Client: The site on this Streptococcus DUF4352 domain-containing protein is mostly loops, where greasy side chains mix with polar groups and exposed backbone. How can a nanobody cover the first while satisfying the rest?

The target sequence is: MVFDKQAEYTITNVEWTDERNDFDETNPDKVLKVTYNVKNLSDSDLAVGVDIDLFVGGNKMETYPNTNTMGSISPGRSMEGAVQHFGVKGNGKLELEIKPFAAFNEKPAIVAFDAP

The starting nanobody is: QVQLVESGGGSVQAGGSLRLSCAASGKNFSFYVVGWFRQAPGKEREGVAALIASTGATYYADSVKGRFTVSLDNAKNTVYLQMNSLKPEDTALYYCAAFITLYGGGGGPPLPQYWGQGTQVTVSA

Folding the sequences together gives this model.
């Protein structure tokens, strides 16, 4: 997925994980771990970890506070193996919505996928 | 828990200036990414400005470049939007939004995105 002169995202893996944060008080049915690569195509820094949302059956899922990748990418650089976790409740169609936070004139890219 | 409260809105004639503030309350957090958004009646909400706290990098919608400046005062946990050369088309409800970290750095779990309730800006011809 490429956002013109902004960023390129590649979803490399999607899996259910039994990893849990014992200090978290949410109670999701399952936790989805998304692994992805991101390349900064822009002239400015790109924030990581704020650009991907999960929807299940049309409902937005909350991020799950396992180890999630955060940081910034300098212009022209890449990050491989970034990770985001989501707490999943309910059933339905799985979709990722992907958009750089500062890409104000862009619509999110939508990636539908089957449950792993 | 963190709360964002916007202030500084009001009515101004075209060509005027306003400074919006977004004060964050709470403890043991730092800003990661902050932004200003606006929504005029009957229109979709649109992004106005954003800032990456760790690097100071800023981003602006084309319609506001050169007129608006976003800034962050970490000591006051406050984000500002300086709005100069205001036009009637800048009339909107302005919201701040932020992603926050608990331990003051990258690599930890992300916090949910927070939104303020908005402050009205009205620019008359």

Consultant: It has to match that chemistry position by position. Every structure and binding change here is computed by a model, not measured. Numbering runs sequentially along each chain, without an antibody scheme.

Client: With the starting nanobody as the current lead, what does P109R in CDR3 do?

Consultant: Predicted binding is about level. Proline rests against target P65, whereas arginine meets target M70 and hydrogen-bonds through its backbone to N66 and N68. The new bonds bring no evident benefit, and the edit is dropped.

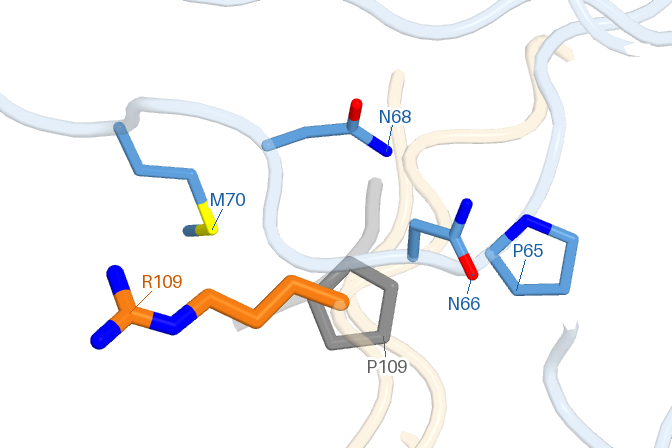
P109R beside target P65, N66, N68 and M70, with the old side chain gray, the new one orange and target residues blue. Each close-up shows one of several predicted models, with close polar atoms joined by dashes; the text goes by what most predictions agree on, which may be fewer bonds.

Client: And G107L, in the same loop?

Consultant: The model sees no real change. Glycine grazes target T67 and N68, and leucine finds no lasting partner, so the current lead stands.

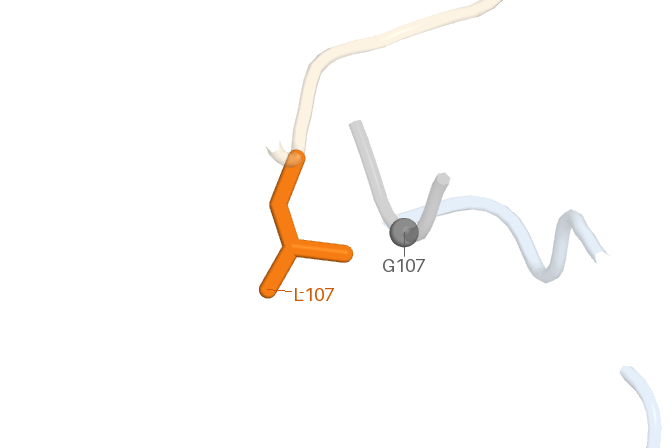
G107L, with the old binder laid onto the new pose and no target residue near enough to draw.

Client: What about F99L, T101R and Q113I together in CDR3?

Consultant: That is a large predicted loss, so none is kept. Binder F99 lies against target V50 and F101, binder T101 meets target M70, and binder Q113 skims target F101. The variant cannot be placed reliably. Shrinking a hydrophobic side chain or putting charge beside methionine could hurt, but the edits are not separated.

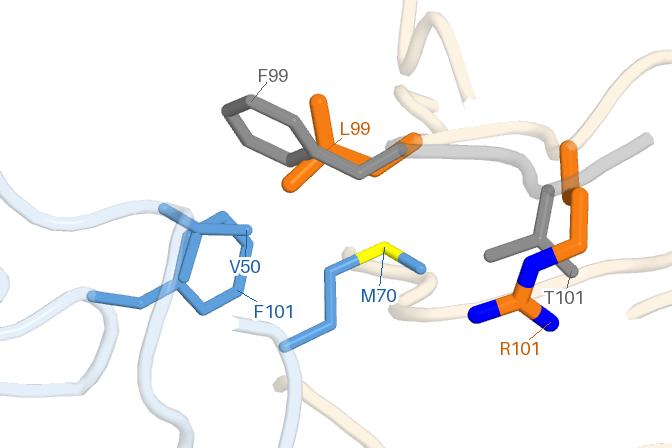
F99L and T101R with target V50, M70 and F101.

Client: How does G108M fare?

Consultant: It is about as likely to bind, by the model. Glycine brushes target N68 and M70, while methionine lies along P65, N66 and T67. That largely polar stretch may offer a greasy chain little reward. Glycine stays.

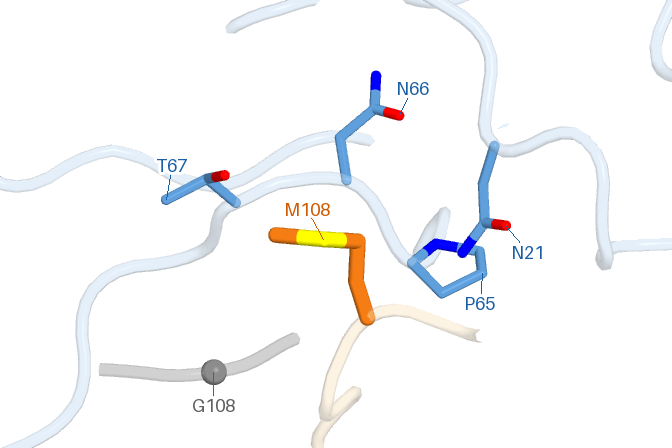
G108M near target N21, P65, N66 and T67, with the old binder laid onto the new pose.

Client: In CDR1, what happens with Y32L?

Consultant: The variant is far less likely to bind, by the model. Tyrosine nestles against target V48, V50 and M70 and hydrogen-bonds to the backbone of V48 and G71. Leucine, which yields no dependable pose, is hydrophobic but has neither ring nor hydroxyl.

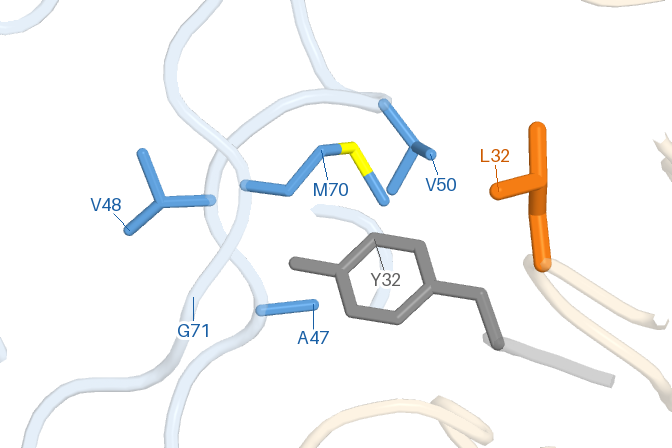
Y32L among target A47, V48, V50, M70 and G71.

Client: And Y32W?

Consultant: A predicted loss, though smaller. Tryptophan covers target V48, G49, V50 and M70, but the backbone hydrogen bonds disappear. An aromatic ring seems to do only part of tyrosine's job.

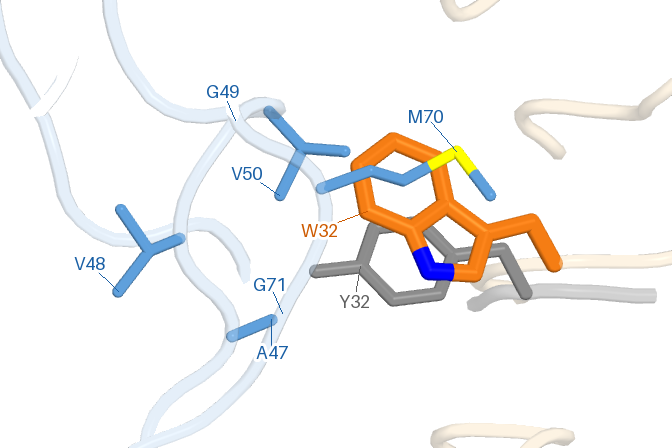
Y32W among target V48, G49, V50, M70 and G71.

Client: Suppose Y32S comes with F99L and T101S?

Consultant: The predicted loss is large, and the binding arrangement becomes uncertain. The original residues together cover target V48, V50, M70 and F101. Each replacement is smaller, which plausibly uncovers that hydrophobic surface, though no single edit can be blamed.

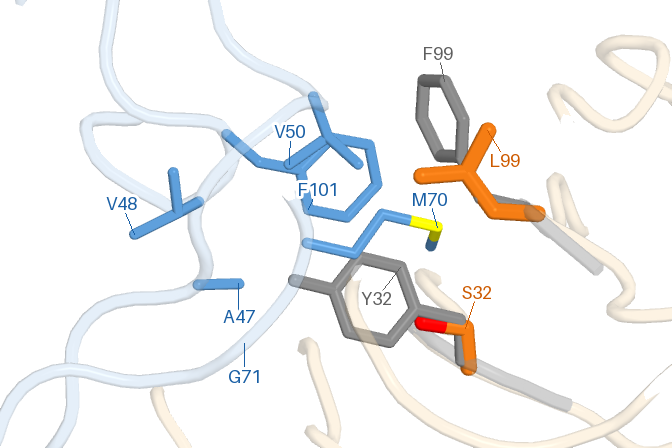
Y32S and F99L laid onto the earlier pose, near target V48, V50, M70, G71 and F101.

Client: What of I52K and T55S in CDR2, plus F99G?

Consultant: By the model, binding is much less likely. Binder I52 sits against target D45, L46 and A47, and binder T55 hydrogen-bonds to D45. Lysine could in principle pair with that aspartate, but no trustworthy pose supports this. Glycine also removes the ring facing target V50 and F101, so the cause is unresolved.

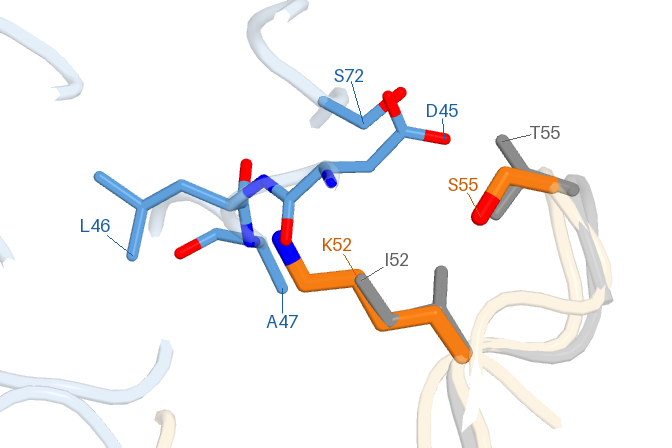
I52K and T55S laid onto the earlier pose, near target D45, L46, A47 and S72.

Client: And T55N, F99Q and G107L?

Consultant: They give a large predicted loss, with no settled placement. G107L alone is neutral, so suspicion falls on disturbing the hydrogen bond to target D45, or on offering a polar amide to target V50 and F101. The starting design remains the current lead.

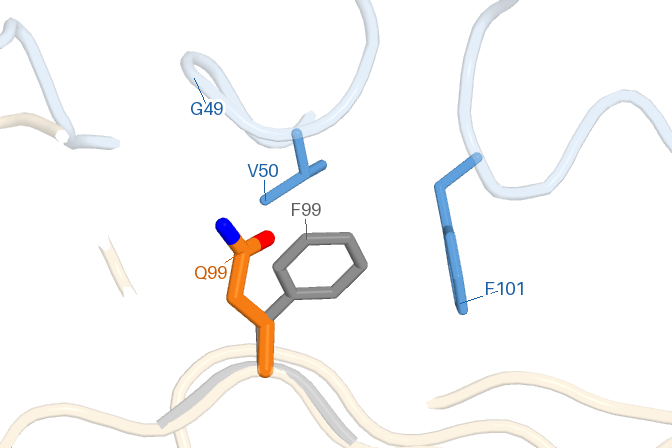
F99Q laid onto the earlier pose, near target G49, V50 and F101.

Client: What does Y59W do in CDR2?

Consultant: It makes binding less likely, by the model. Tyrosine contacts target S44 and A102 and hydrogen-bonds to the D45 backbone; tryptophan keeps only A102. Nearby, target F104 trades binder A50 for F37, and target D45 leans on binder A57 instead of T55. The missing hydrogen bond or the added bulk may be responsible.

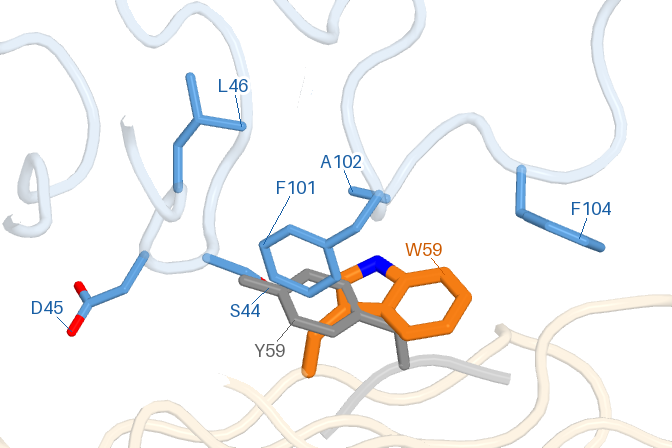
Y59W with target S44, D45, L46, F101, A102 and F104.

Client: How about I52R alone?

Consultant: A large loss is predicted. Isoleucine fits against target D45, L46 and A47, while arginine leaves the model without a credible complex. Despite the nearby acid, this spot appears to suit a compact hydrophobic side chain.

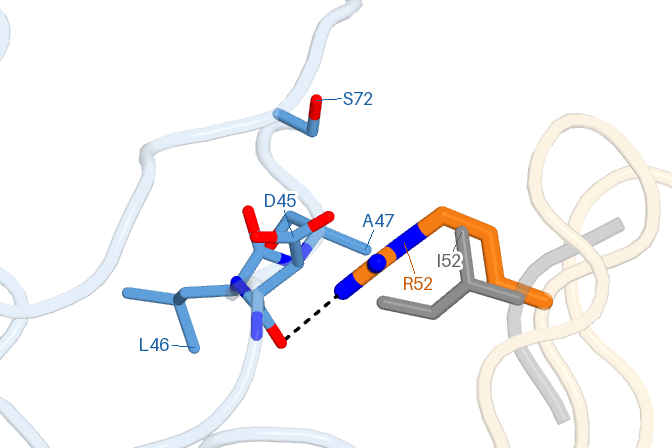
I52R with target D45, L46, A47 and S72.

Client: Back in CDR3, what about G108L?

Consultant: Neither gain nor loss is predicted. Leucine replaces glycine's glancing contacts with firmer ones at target N66 and T67, while binder I52 loses target L46. The current lead is unchanged.

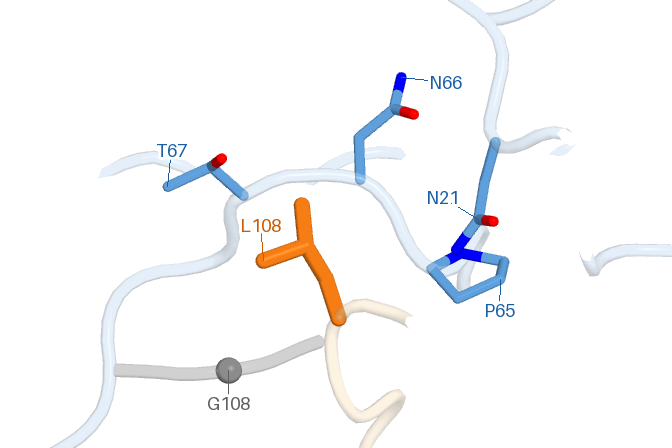
G108L near target N21, P65, N66 and T67, with the old binder laid onto the new pose.

Client: And Y32Q?

Consultant: That variant is far less likely to bind, by the model, and its pose is unreliable. Glutamine can form hydrogen bonds, but it probably lacks the reach and flat surface that let tyrosine engage the target backbone while covering V48, V50 and M70.

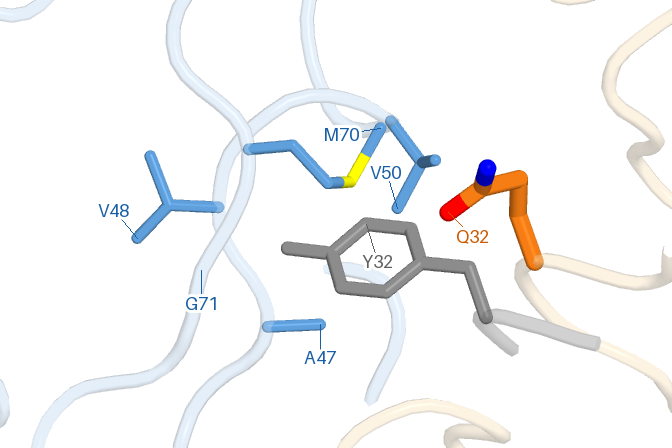
Y32Q among target A47, V48, V50, M70 and G71.

Client: What comes of Y59R?

Consultant: A predicted gain, and this variant becomes the current lead. Arginine gives up tyrosine's hydrogen bond to target D45 and only brushes Q6, S42, S44, D45 and L46. Target F104 switches from binder A50 to A61. A flexible cation may suit this polar, acidic edge, but such light contacts do not really explain the gain.

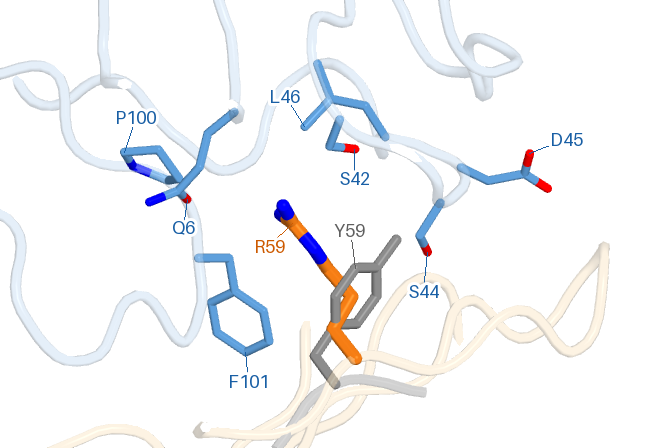
Y59R with target Q6, S42, S44, D45 and L46.

Client: On that background, what does G108N do?

Consultant: Predicted binding holds steady. Glycine skims target P65, N66 and T67; asparagine settles against N66, and binder P110 closes on target P65. The edit is not adopted here.

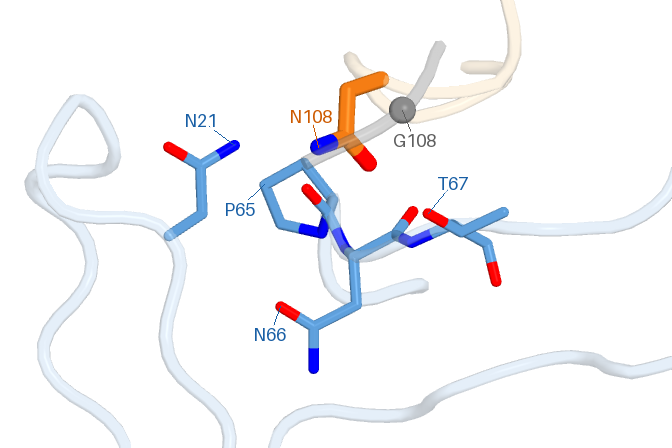
G108N with target N21, P65, N66 and T67.

Client: And P109S?

Consultant: The model rates it about as likely to bind. In the current lead, proline touches target M70. Serine exchanges that for hydrogen bonds to target N66 and N68, which may merely replace bonds to water. Proline stays.

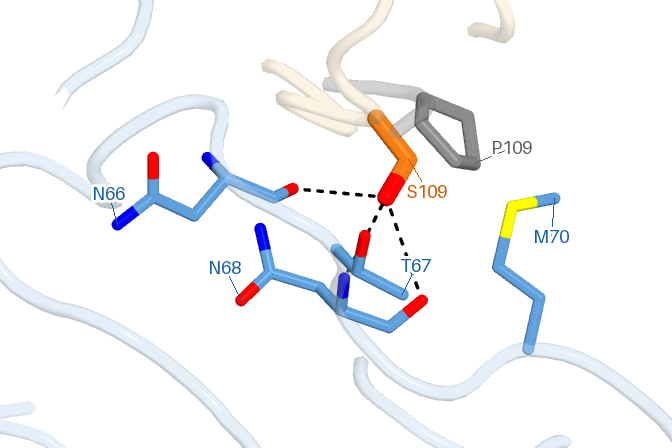
P109S with target N66, T67, N68 and M70.

Client: What about T101I, G108N and P110A together?

Consultant: They bring a predicted gain and join Y59R in the current lead. Isoleucine keeps threonine's contact with target M70, asparagine meets N66, and alanine, like proline, only grazes P65. Binder A97 now reaches target F101, and the binder G105 backbone hydrogen-bonds to target N21, while binder A50 and A61 lose target F101 and F104, respectively. Isoleucine may match methionine better, and alanine may relax the loop. G108N alone is neutral, and the other edits are not isolated, so credit goes to the set.

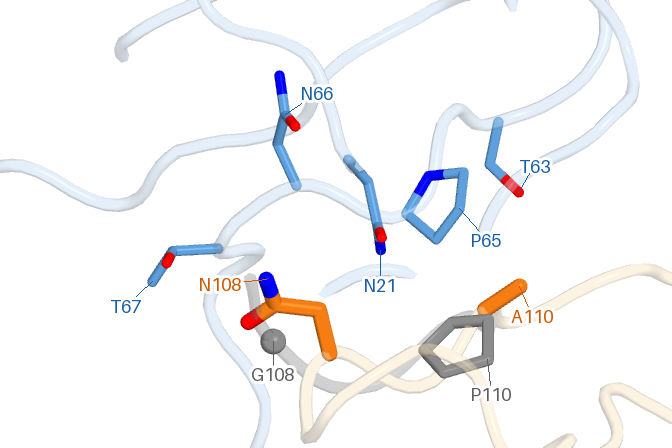
G108N and P110A with target N21, T63, P65, N66 and T67.

Client: And Y32M, A57T and G106Y?

Consultant: The result is a large predicted loss, without a convincing pose, so all are discarded. Beforehand, binder A57 touches target D45, and binder G106 just reaches target F23. Losing tyrosine's ring and its bonds to target V48 and G71 would fit the other Y32 variants, though the two bulkier replacements could also contribute.

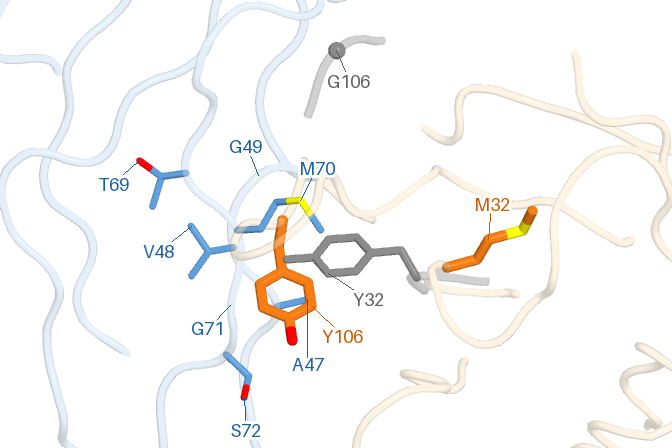
Y32M and G106Y laid onto the earlier pose, near target V48, G49, M70 and G71.

Client: Which design comes out best overall?

Consultant: The one carrying Y59R, T101I, G108N and P110A, which is far more likely to bind than the start, by the model. Its interface is predicted with moderate confidence, and there binder R59 hydrogen-bonds to target Q6 and S42 and lies against A102 and F104.

Its sequence is: QVQLVESGGGSVQAGGSLRLSCAASGKNFSFYVVGWFRQAPGKEREGVAALIASTGATRYADSVKGRFTVSLDNAKNTVYLQMNSLKPEDTALYYCAAFIILYGGGGNPALPQYWGQGTQVTVSA

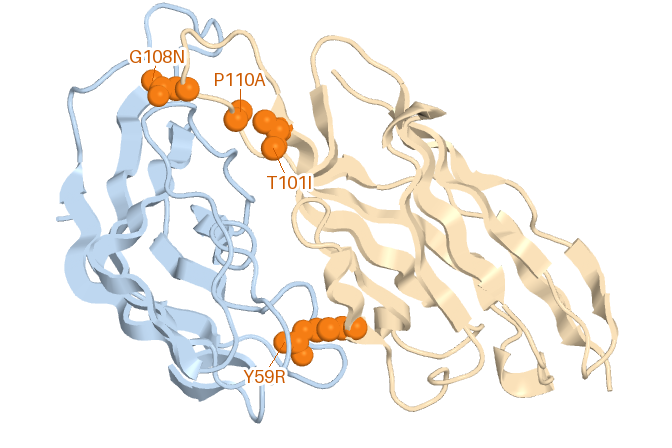
The whole final complex, with the target pale blue, the binder pale orange and side chains that differ from the start as orange spheres.

Client: So what does this target want from a binder?

Consultant: The predictions favor hydrophobic cover with well-placed polar groups. The clearest preference is tyrosine at binder position 32, covering target V48, V50 and M70 while bonding to the backbone. They also favor isoleucine over arginine at binder 52, and arginine over tyrosine or tryptophan at binder 59, on the polar edge.

Binder V33, F37 and F99 cover target F101, and binder T55 bonds to target D45. Keeping F99 and T55 looks prudent, although they only change alongside other edits. Likewise, binder I101 against target M70 is favored as a set with N108 and A110.

The predictions argue against replacing binder Y32, putting a long cation at 52 or stripping the ring from 99. Single edits at binder 107 to 109 make little difference to predicted binding, even when they add contacts.